# A minibinder against the helices of an SS18 N-terminal domain

The binder covers a largely helical surface on the SS18 N-terminal domain-containing protein from Boreoeutheria. Leucines and isoleucines run along this surface, interspersed with glutamines and charged residues. The 66-residue minibinder lays two helices against it.

Target sequence: MLLLSPHLTTTELKAYLPSVLLLMDWLRGKVETIQRLLEENDQLIRCIVEYQNKGRANECIQCQLVLHRNLIYLATIADASPTSTSKAME

Starting design: MSEELKKIAEKFSSNLKLFDEIIEKAAEIAEEKGDDDEDDEFNLRMYKSMRKLFDRSATKFLEKLQ

Co-folded model of the target and the binder:
Amino acid sequence: MLLLSPHLTTTELKAYLPSVLLLMDWLRGKVETIQRLLEENDQLIRCIVEYQNKGRANECIQCQLVLHRNLIYLATIADASPTSTSKAME
Amino acid sequence: MSEELKKIAEKFSSNLKLFDEIIEKAAEIAEEKGDDDEDDEFNLRMYKSMRKLFDRSATKFLEKLQ
């Protein structure tokens, strides 16, 4: 872990760690979306558990579909983030 | 930024923990009936597939921070 001093601001960190800074900048634009999806997932999961406990598992298809959509979106966001893919630039 | 990443990690962890409850319950339901109820088996397979997708998304997200 980075036991380095926490004196560095986010801007200074961006200057020192280019690949991390690219990811953090991209994440800044996605943070609210990711948090919202995960919060929605929490509610959808709890809904599914409730239906399971009532013996009505088949009646939660709507929650299942929305949850599945959210999971795909989260994976898409994760795949779209800047990374050390082998794309060379000239 | 760090606090927001920590919140995201905590929410991923919470989602996965709760999602495992769904899988355990779905497995109990399918095992308890001990038959070929297509809805119960379909739900279990669907949840397991979603759990894998969830885990891969979390892993990819966190790996890119390192």
């Amino acid at each position: 872990m980075l036991l380095l001093s926490p004196h560095l601001t986010t801007t200074e960190l961006k200057a020192y760690l280019p690949s991390v800074l690219l990811l953090m900048d991209w994440l800044r634009g996605k943070v609210e979306t990711i948090q919202r999806l995960l919060e929605e997932n929490d509610q959808l999961i709890r809904c599914i558990v409730e239906y399971q406990n009532k013996g009505r598992a088949n009646e939660c298809i709507q929650c299942q579909l929305v949850l599945h959509r959210n999971l795909i979106y989260l994976a898409t966001i994760a795949d779209a983030s800047p990374t050390s893919t082998s794309k060379a630039m000239e | 930024m760090s606090e927001e990443l920590k919140k995201i990690a905590e929410k991923f962890s919470s989602n996965l923990k709760l999602f495992d409850e769904i899988i355990e319950k779905a497995a109990e339901i399918a095992e308890e009936k001990g038959d070929d109820d297509e809805d119960d088996e379909f739900n279990l397979r669907m949840y397991k597939s979603m759990r894998k997708l969830f885990d891969r998304s979390a892993t990819k997200f966190l790996e890119k921070l390192q």

Every structure and binding outcome here comes from computation, not experiment. Edits are always to the binder, and each trial starts from the best design so far and is compared with it.

## Helix 1 and the aromatic residues

Trial 1 is I8W/I22K. Binder I8 rests on target V31, I34 and Q35, while binder I22 meets target I45, I48, V49 and Q52. The change is predicted to hurt binding severely. No reliable complex emerges, so there are no new contacts to read. Tryptophan may be too bulky, or lysine's charge may suit the mostly nonpolar patch poorly.

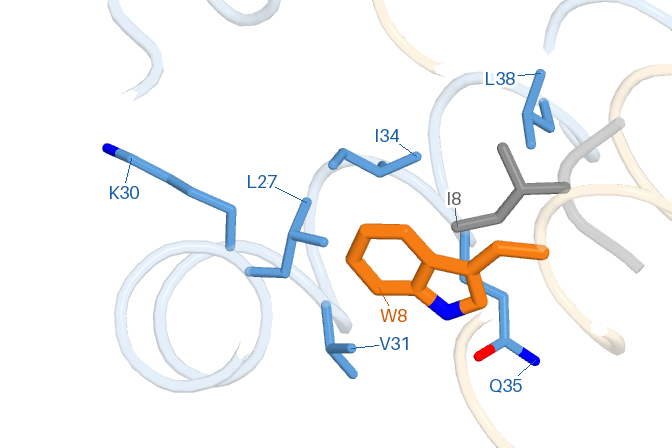
I8W beside target V31, I34 and Q35, with the old side chain gray, the new one orange and target residues blue. In every panel, a dashed line is a polar contact in that particular model; some don't hold up in repeat predictions, and the text doesn't count them.

Trial 2 is F19G/F54W. Binder F19 touches target I45 and L67; binder F54 touches target L38 and L71. After these edits, predicted affinity is much lower, and the binder's placement is uncertain. Glycine removes a hydrophobic ring and tends to destabilize helices, while tryptophan may crowd its neighbors.

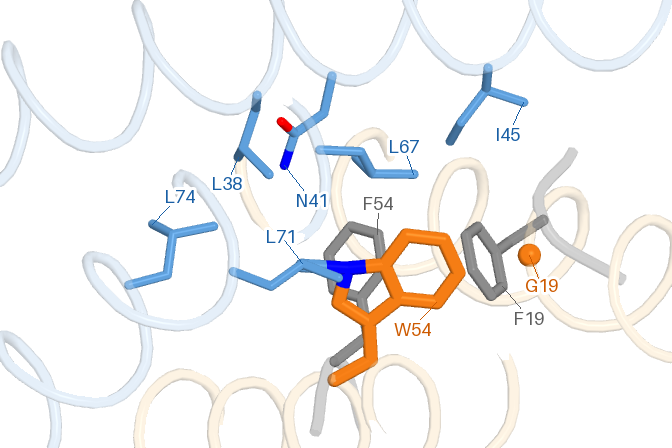
F54W and F19G among target L38, I45, L67 and L71.

Trial 3 is K11P/F12W/N15R/F61L. Binder K11 forms a salt bridge with target E39, and binder N15 hydrogen-bonds to the backbone of target L38. The two phenylalanines between them cover target I34, L38 and L74. With these edits, the modelled complex seems far more loosely bound and has no dependable arrangement. A proline inside helix 1 is one plausible cause.

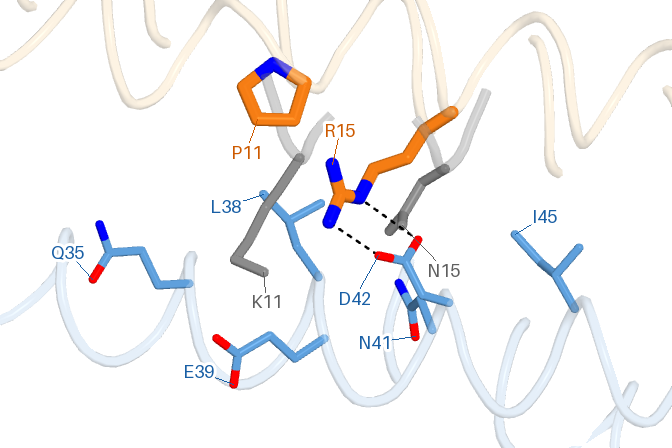
N15R and K11P near target L38, E39 and I45.

Trial 4 is K11N/I22D/K25L/F54Y. In order, the old residues touch target L38 and E39, the patch from I45 to Q52, Q52 itself, and L38 and L71. The variant is predicted to be a far looser binder than the best design so far, and cannot be placed reliably. Burying aspartate or a tyrosine hydroxyl against nonpolar side chains may be costly.

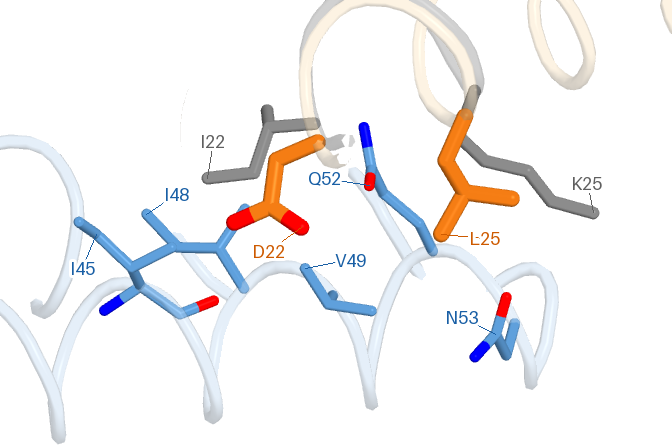
I22D and K25L, overlaid on the earlier design's pose, near target I45, I48, V49 and Q52.

## The ends of the interface and helix 2

Trial 5 is E4R/L65K. Binder E4 lies against target V31, and binder L65 has no consistent partner. Calculations indicate that the pair disfavors complex formation. Arginine still reaches target V31, and lysine finds no stable contact. Farther off, target Q64 trades its hydrogen bond with binder Y47 for one with binder N43. The local contacts do not explain the result.

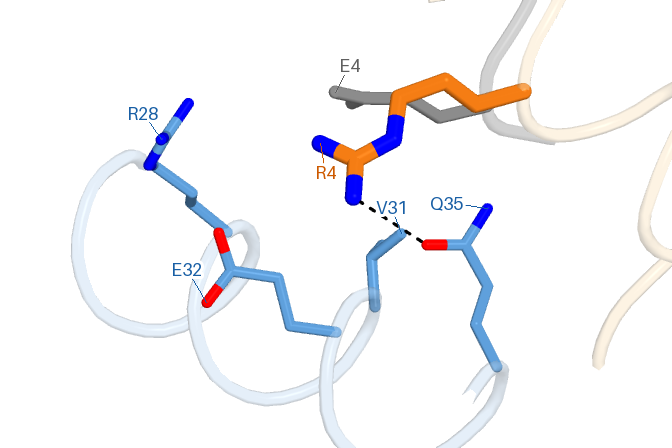
E4R near target R28, V31 and E32.

Trial 6 is L18I/Y47G. Binder L18 touches target R46; binder Y47 covers target I48 and hydrogen-bonds to target Q64. Computationally, this variant binds unfavorably compared with the best design so far. Isoleucine meets target I45 instead, and glycine offers only a backbone hydrogen bond to target Q64. Losing the ring may outweigh new contacts around target I61.

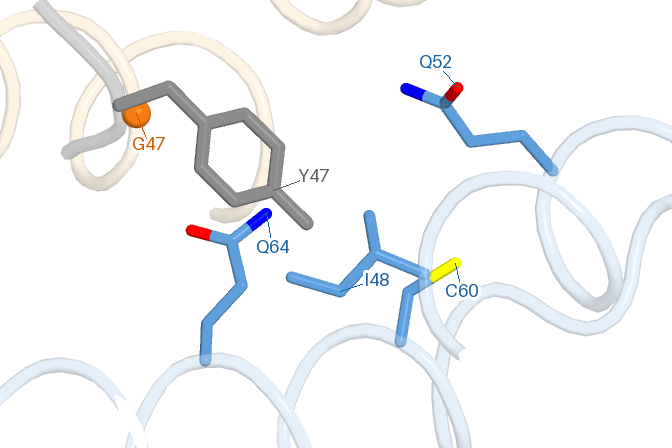
Y47G beside target I48 and Q64.

Trial 7 is L53I/F61I. Binder L53 lies on target L71, I72 and A75, and binder F61 on target I34. The change is predicted to help binding, and both edits are carried forward. Binder I53 only grazes target A75, but binder I61 nestles among target I34, L74, I77 and A78. A branched aliphatic side chain may fit this hydrophobic pocket better than a ring, although the edits are not tested separately.

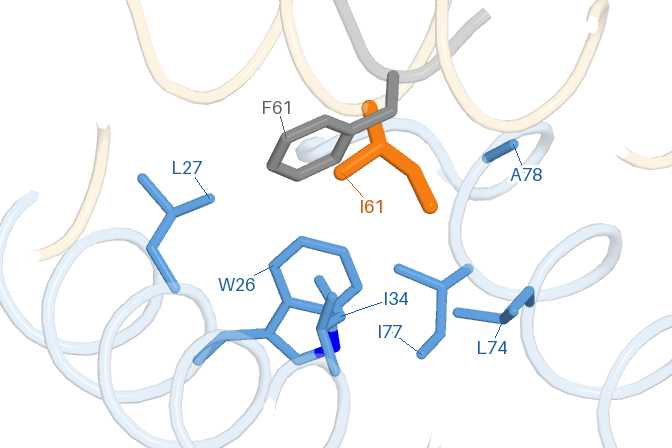
F61I among target I34, L74, I77 and A78.

Trial 8 is E4K/I61F. Binder E4 touches target V31, and binder I61 occupies the pocket just described. After these edits, predicted affinity is lower. Lysine stays against target V31, while the restored phenylalanine reaches target I34, I77 and A78 but misses L74. This fits a preference for isoleucine, though the charge reversal could also contribute.

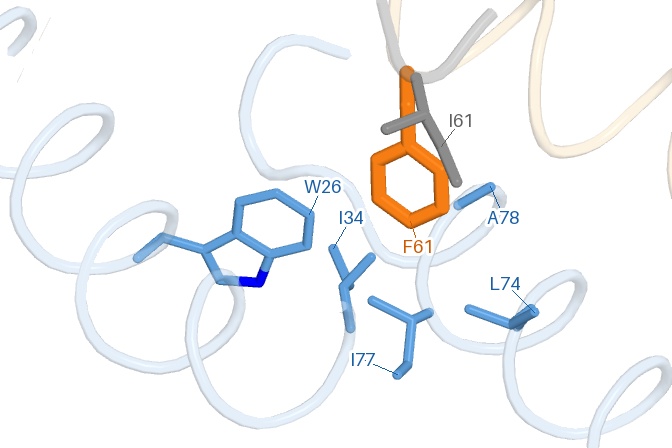
I61F among target I34, L74, I77 and A78.

## The hydrophobic strip under both helices

Trial 9 is K11L/F12Y/E21R/Y47V. Binder K11 and F12 share target L38, with the ring also reaching target I34. Binder E21 skims target V49 and Q52, and binder Y47 engages target I48 and Q64. With these edits, the modelled complex seems much more loosely bound. Leucine adds contacts and arginine remains peripheral, but the new tyrosine loses target I34 and valine scarcely reaches target Q64. Poorer coverage at the two aromatic sites is a likely reason.

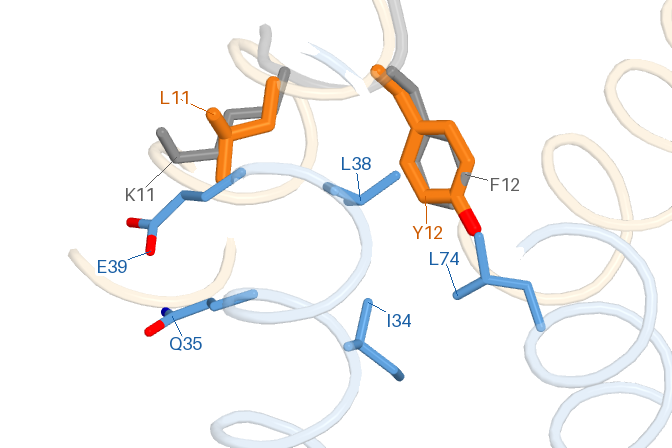
K11L and F12Y near target I34, Q35, L38 and E39.

Trial 10 is F12N/F19Y/S57D/L65K. The phenylalanines cover target I34, L38, I45, L67 and L71. Binder S57 brushes target L74, A75 and A78, and binder L65 now touches target V31. The result is predicted to be a far looser binder than the best design so far, with no trustworthy placement. Each edit puts a polar or charged group by a nonpolar surface, where shedding water probably goes uncompensated.

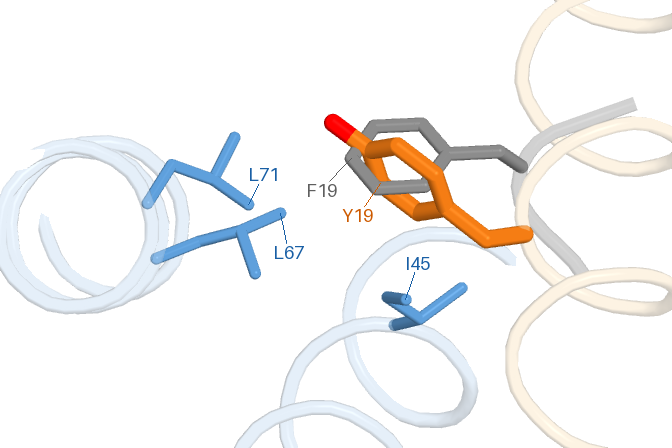
F19Y, overlaid on the earlier design's pose, near target I45, L67 and L71.

Trial 11 is M46A/I61V. Binder M46 rests on target Q64, and binder I61 on target I34, L74, I77 and A78. Calculations indicate that the pair strongly disfavors complex formation. Alanine hardly reaches its partner, valine keeps only target A78, and binder Y47 loses its hydrogen bond. Valine is just one carbon smaller than isoleucine, yet may underfill the pocket; shortening the methionine may also cost.

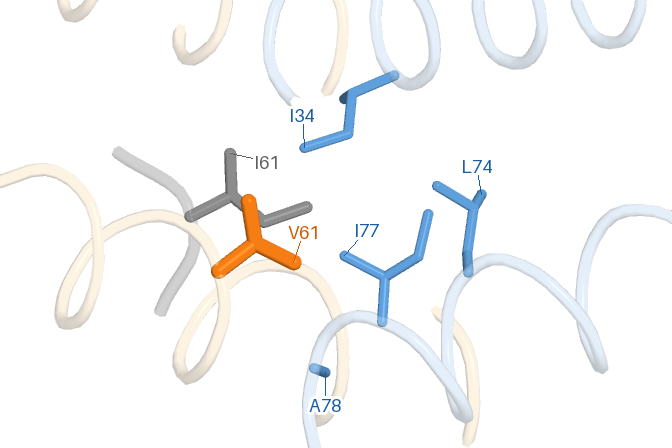
I61V among target I34, L74, I77 and A78.

Trial 12 is I22V/I53L. Binder I22 touches target I45 and I48 and makes a backbone hydrogen bond to target Q52; binder I53 grazes target A75. Computationally, the variant binds comparably to the best design so far, and is not kept. Valine loses target I45 but retains the rest, while leucine gains target L71. Both sites may tolerate such conservative swaps, or the effects may cancel.

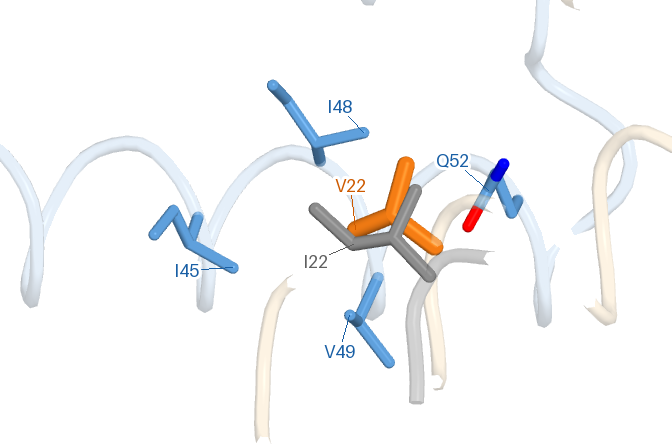
I22V beside target I45, I48, V49 and Q52.

Trial 13 is F12Y/I61L/K64L/L65N. Binder F12 touches target I34 and L38, and binder I61 fills its pocket. Binder K64 hydrogen-bonds to the backbone of target A80, and binder L65 meets target V31. The change is predicted to hurt binding greatly. Tyrosine loses target I34, binder L61 misses target L74 and I77, and the other two new residues make no lasting contact. This whole end of the interface probably loosens.

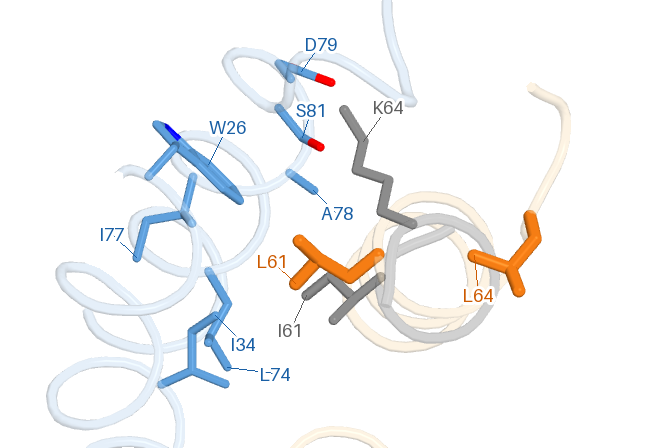
I61L and K64L near target I34, L74, I77, A78 and S81.

## The polar rim and its neighbors

Trial 14 is E4D/K11H/N43K/M50L. Binder E4 and K11 touch target V31 and L38 respectively, binder N43 skims target Q64, and binder M50 spans target L67, H68 and L71. After these edits, predicted affinity is lower. Aspartate and histidine keep the old partners, and lysine brushes target Q52. Leucine retains only target L71, suggesting that methionine's flexible reach is useful here.

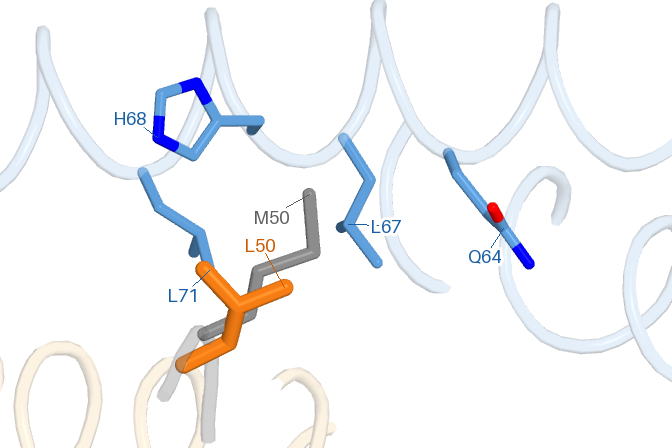
M50L near target Q64, L67, H68 and L71.

Trial 15 is I22V/K25N/N43Q/K64Q. Binder I22 sits on target I45 and I48, and binder K25 on target Q52. Binder N43 skims target Q64, and binder K64 bonds to the backbone of target A80. With these edits, the modelled complex seems more tightly bound, and all four are carried forward.

Binder N25 now hydrogen-bonds to target Q52, and binder Q43 to target Q64. The binder's own Q64 bonds to target K30 and the backbone of target A78. Valine keeps target I48, and binder R56 gains a salt bridge to target D79. Amides can both donate and accept hydrogen bonds, which may explain the gain, though no single edit can be credited.

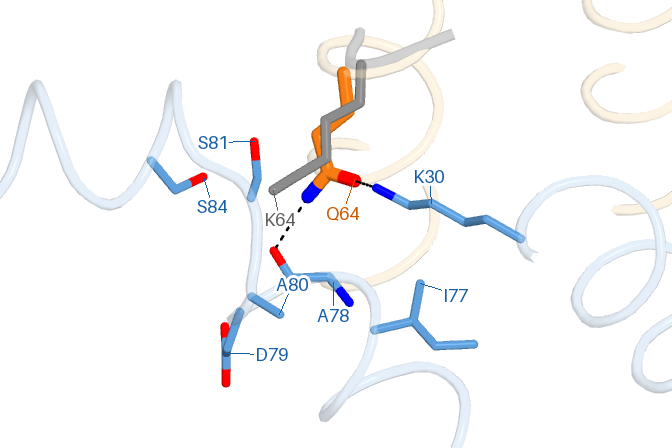
K64Q near target K30, A78, A80 and S81.

Trial 16 is I8T/K11H/F12Y/E21S. In order, the old residues touch target I34 and Q35, form a salt bridge with target E39, cover target L38 and L74, and meet target V49. The variant is predicted to be a looser binder than the best design so far. Threonine and serine make only glancing contacts, histidine touches target E39 without the salt bridge, and tyrosine loses target L74. Several modest losses probably add up.

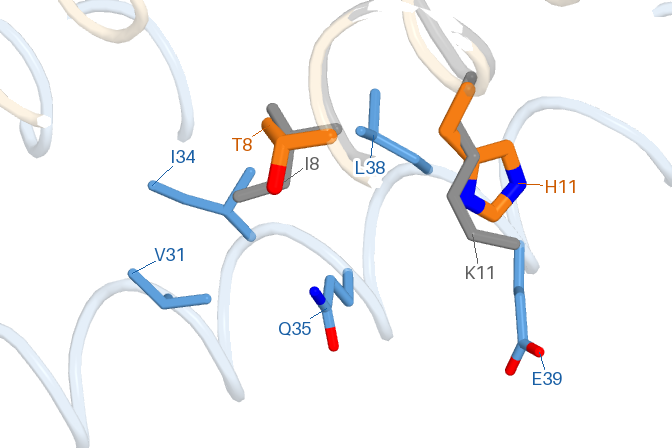
I8T and K11H near target I34, Q35, L38 and E39.

Trial 17 is E21K/M46F. Binder E21 lies on target V49, and binder M46 now only brushes target Q64. Calculations indicate that the pair is neutral toward complex formation, and it is not kept. Lysine preserves the contact, and phenylalanine settles against target Q64 and H68. These positions may be too exposed for the charge or the added contact to matter much.

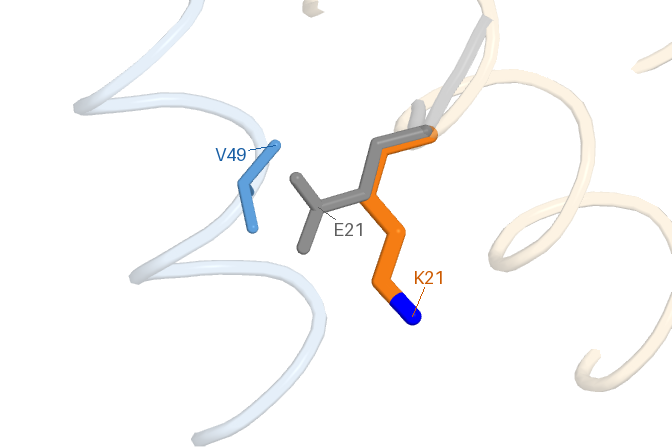
E21K beside target V49.

Trial 18 is I8V/Y47F. Binder I8 touches target I34 and Q35, and binder Y47 hydrogen-bonds to target Q64. Computationally, this variant binds unfavorably compared with the best design so far. Valine loses target I34, and phenylalanine contacts target I48 and Q64 without the hydrogen bond. Binder Q64 also lets go of target K30. The missing carbon, the missing hydroxyl or both may be responsible.

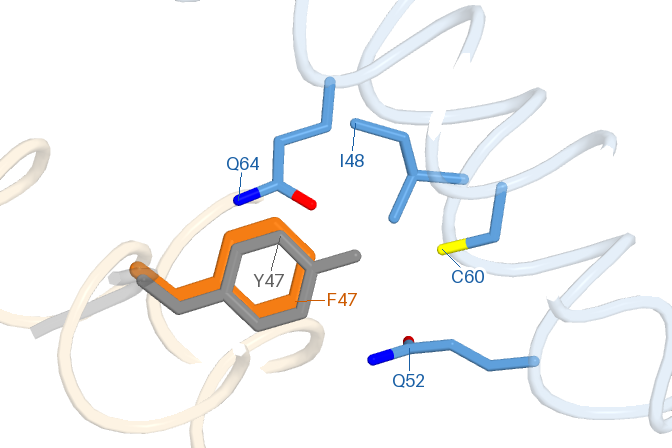
Y47F beside target I48 and Q64.

## The whole interface

The best design overall comes from trial 15. It carries I22V/K25N/N43Q/L53I/F61I/K64Q and is predicted to bind far better than the start.

Final design: MSEELKKIAEKFSSNLKLFDEVIENAAEIAEEKGDDDEDDEFQLRMYKSMRKIFDRSATKILEQLQ

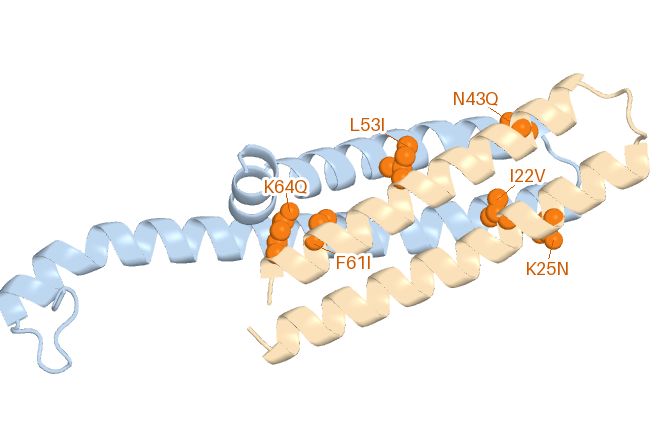
The final complex, with the target pale blue, the binder pale orange and side chains that differ from the start as orange spheres.

Because edits always come in groups, preferences at single positions are inferences. The predictions favor a continuous nonpolar face, with binder I8, F12, F19, M50 and F54 covering target I34, L38, I45, L67, L71 and L74. At binder position 61 they favor isoleucine, which reaches more of the pocket formed by target I34, L74, I77 and A78 than phenylalanine, leucine or valine does.

Around that face, they favor hydrogen-bonding side chains: binder N25 for target Q52, binder Q43 and Y47 for target Q64, and binder Q64 for target K30 and the A78 backbone. Positive charges suit the acidic sites, with binder K11 facing target E39 and binder R56 and K60 facing target D79. Binder positions 22 and 53 appear to accept similar aliphatic residues, and positions 21 and 46 tolerate lysine and phenylalanine together.

The predictions argue against adding charges or hydroxyls to the nonpolar face, enlarging its residues to tryptophan, shortening the side chains at binder positions 8, 47 and 61, and putting glycine or proline inside the helices.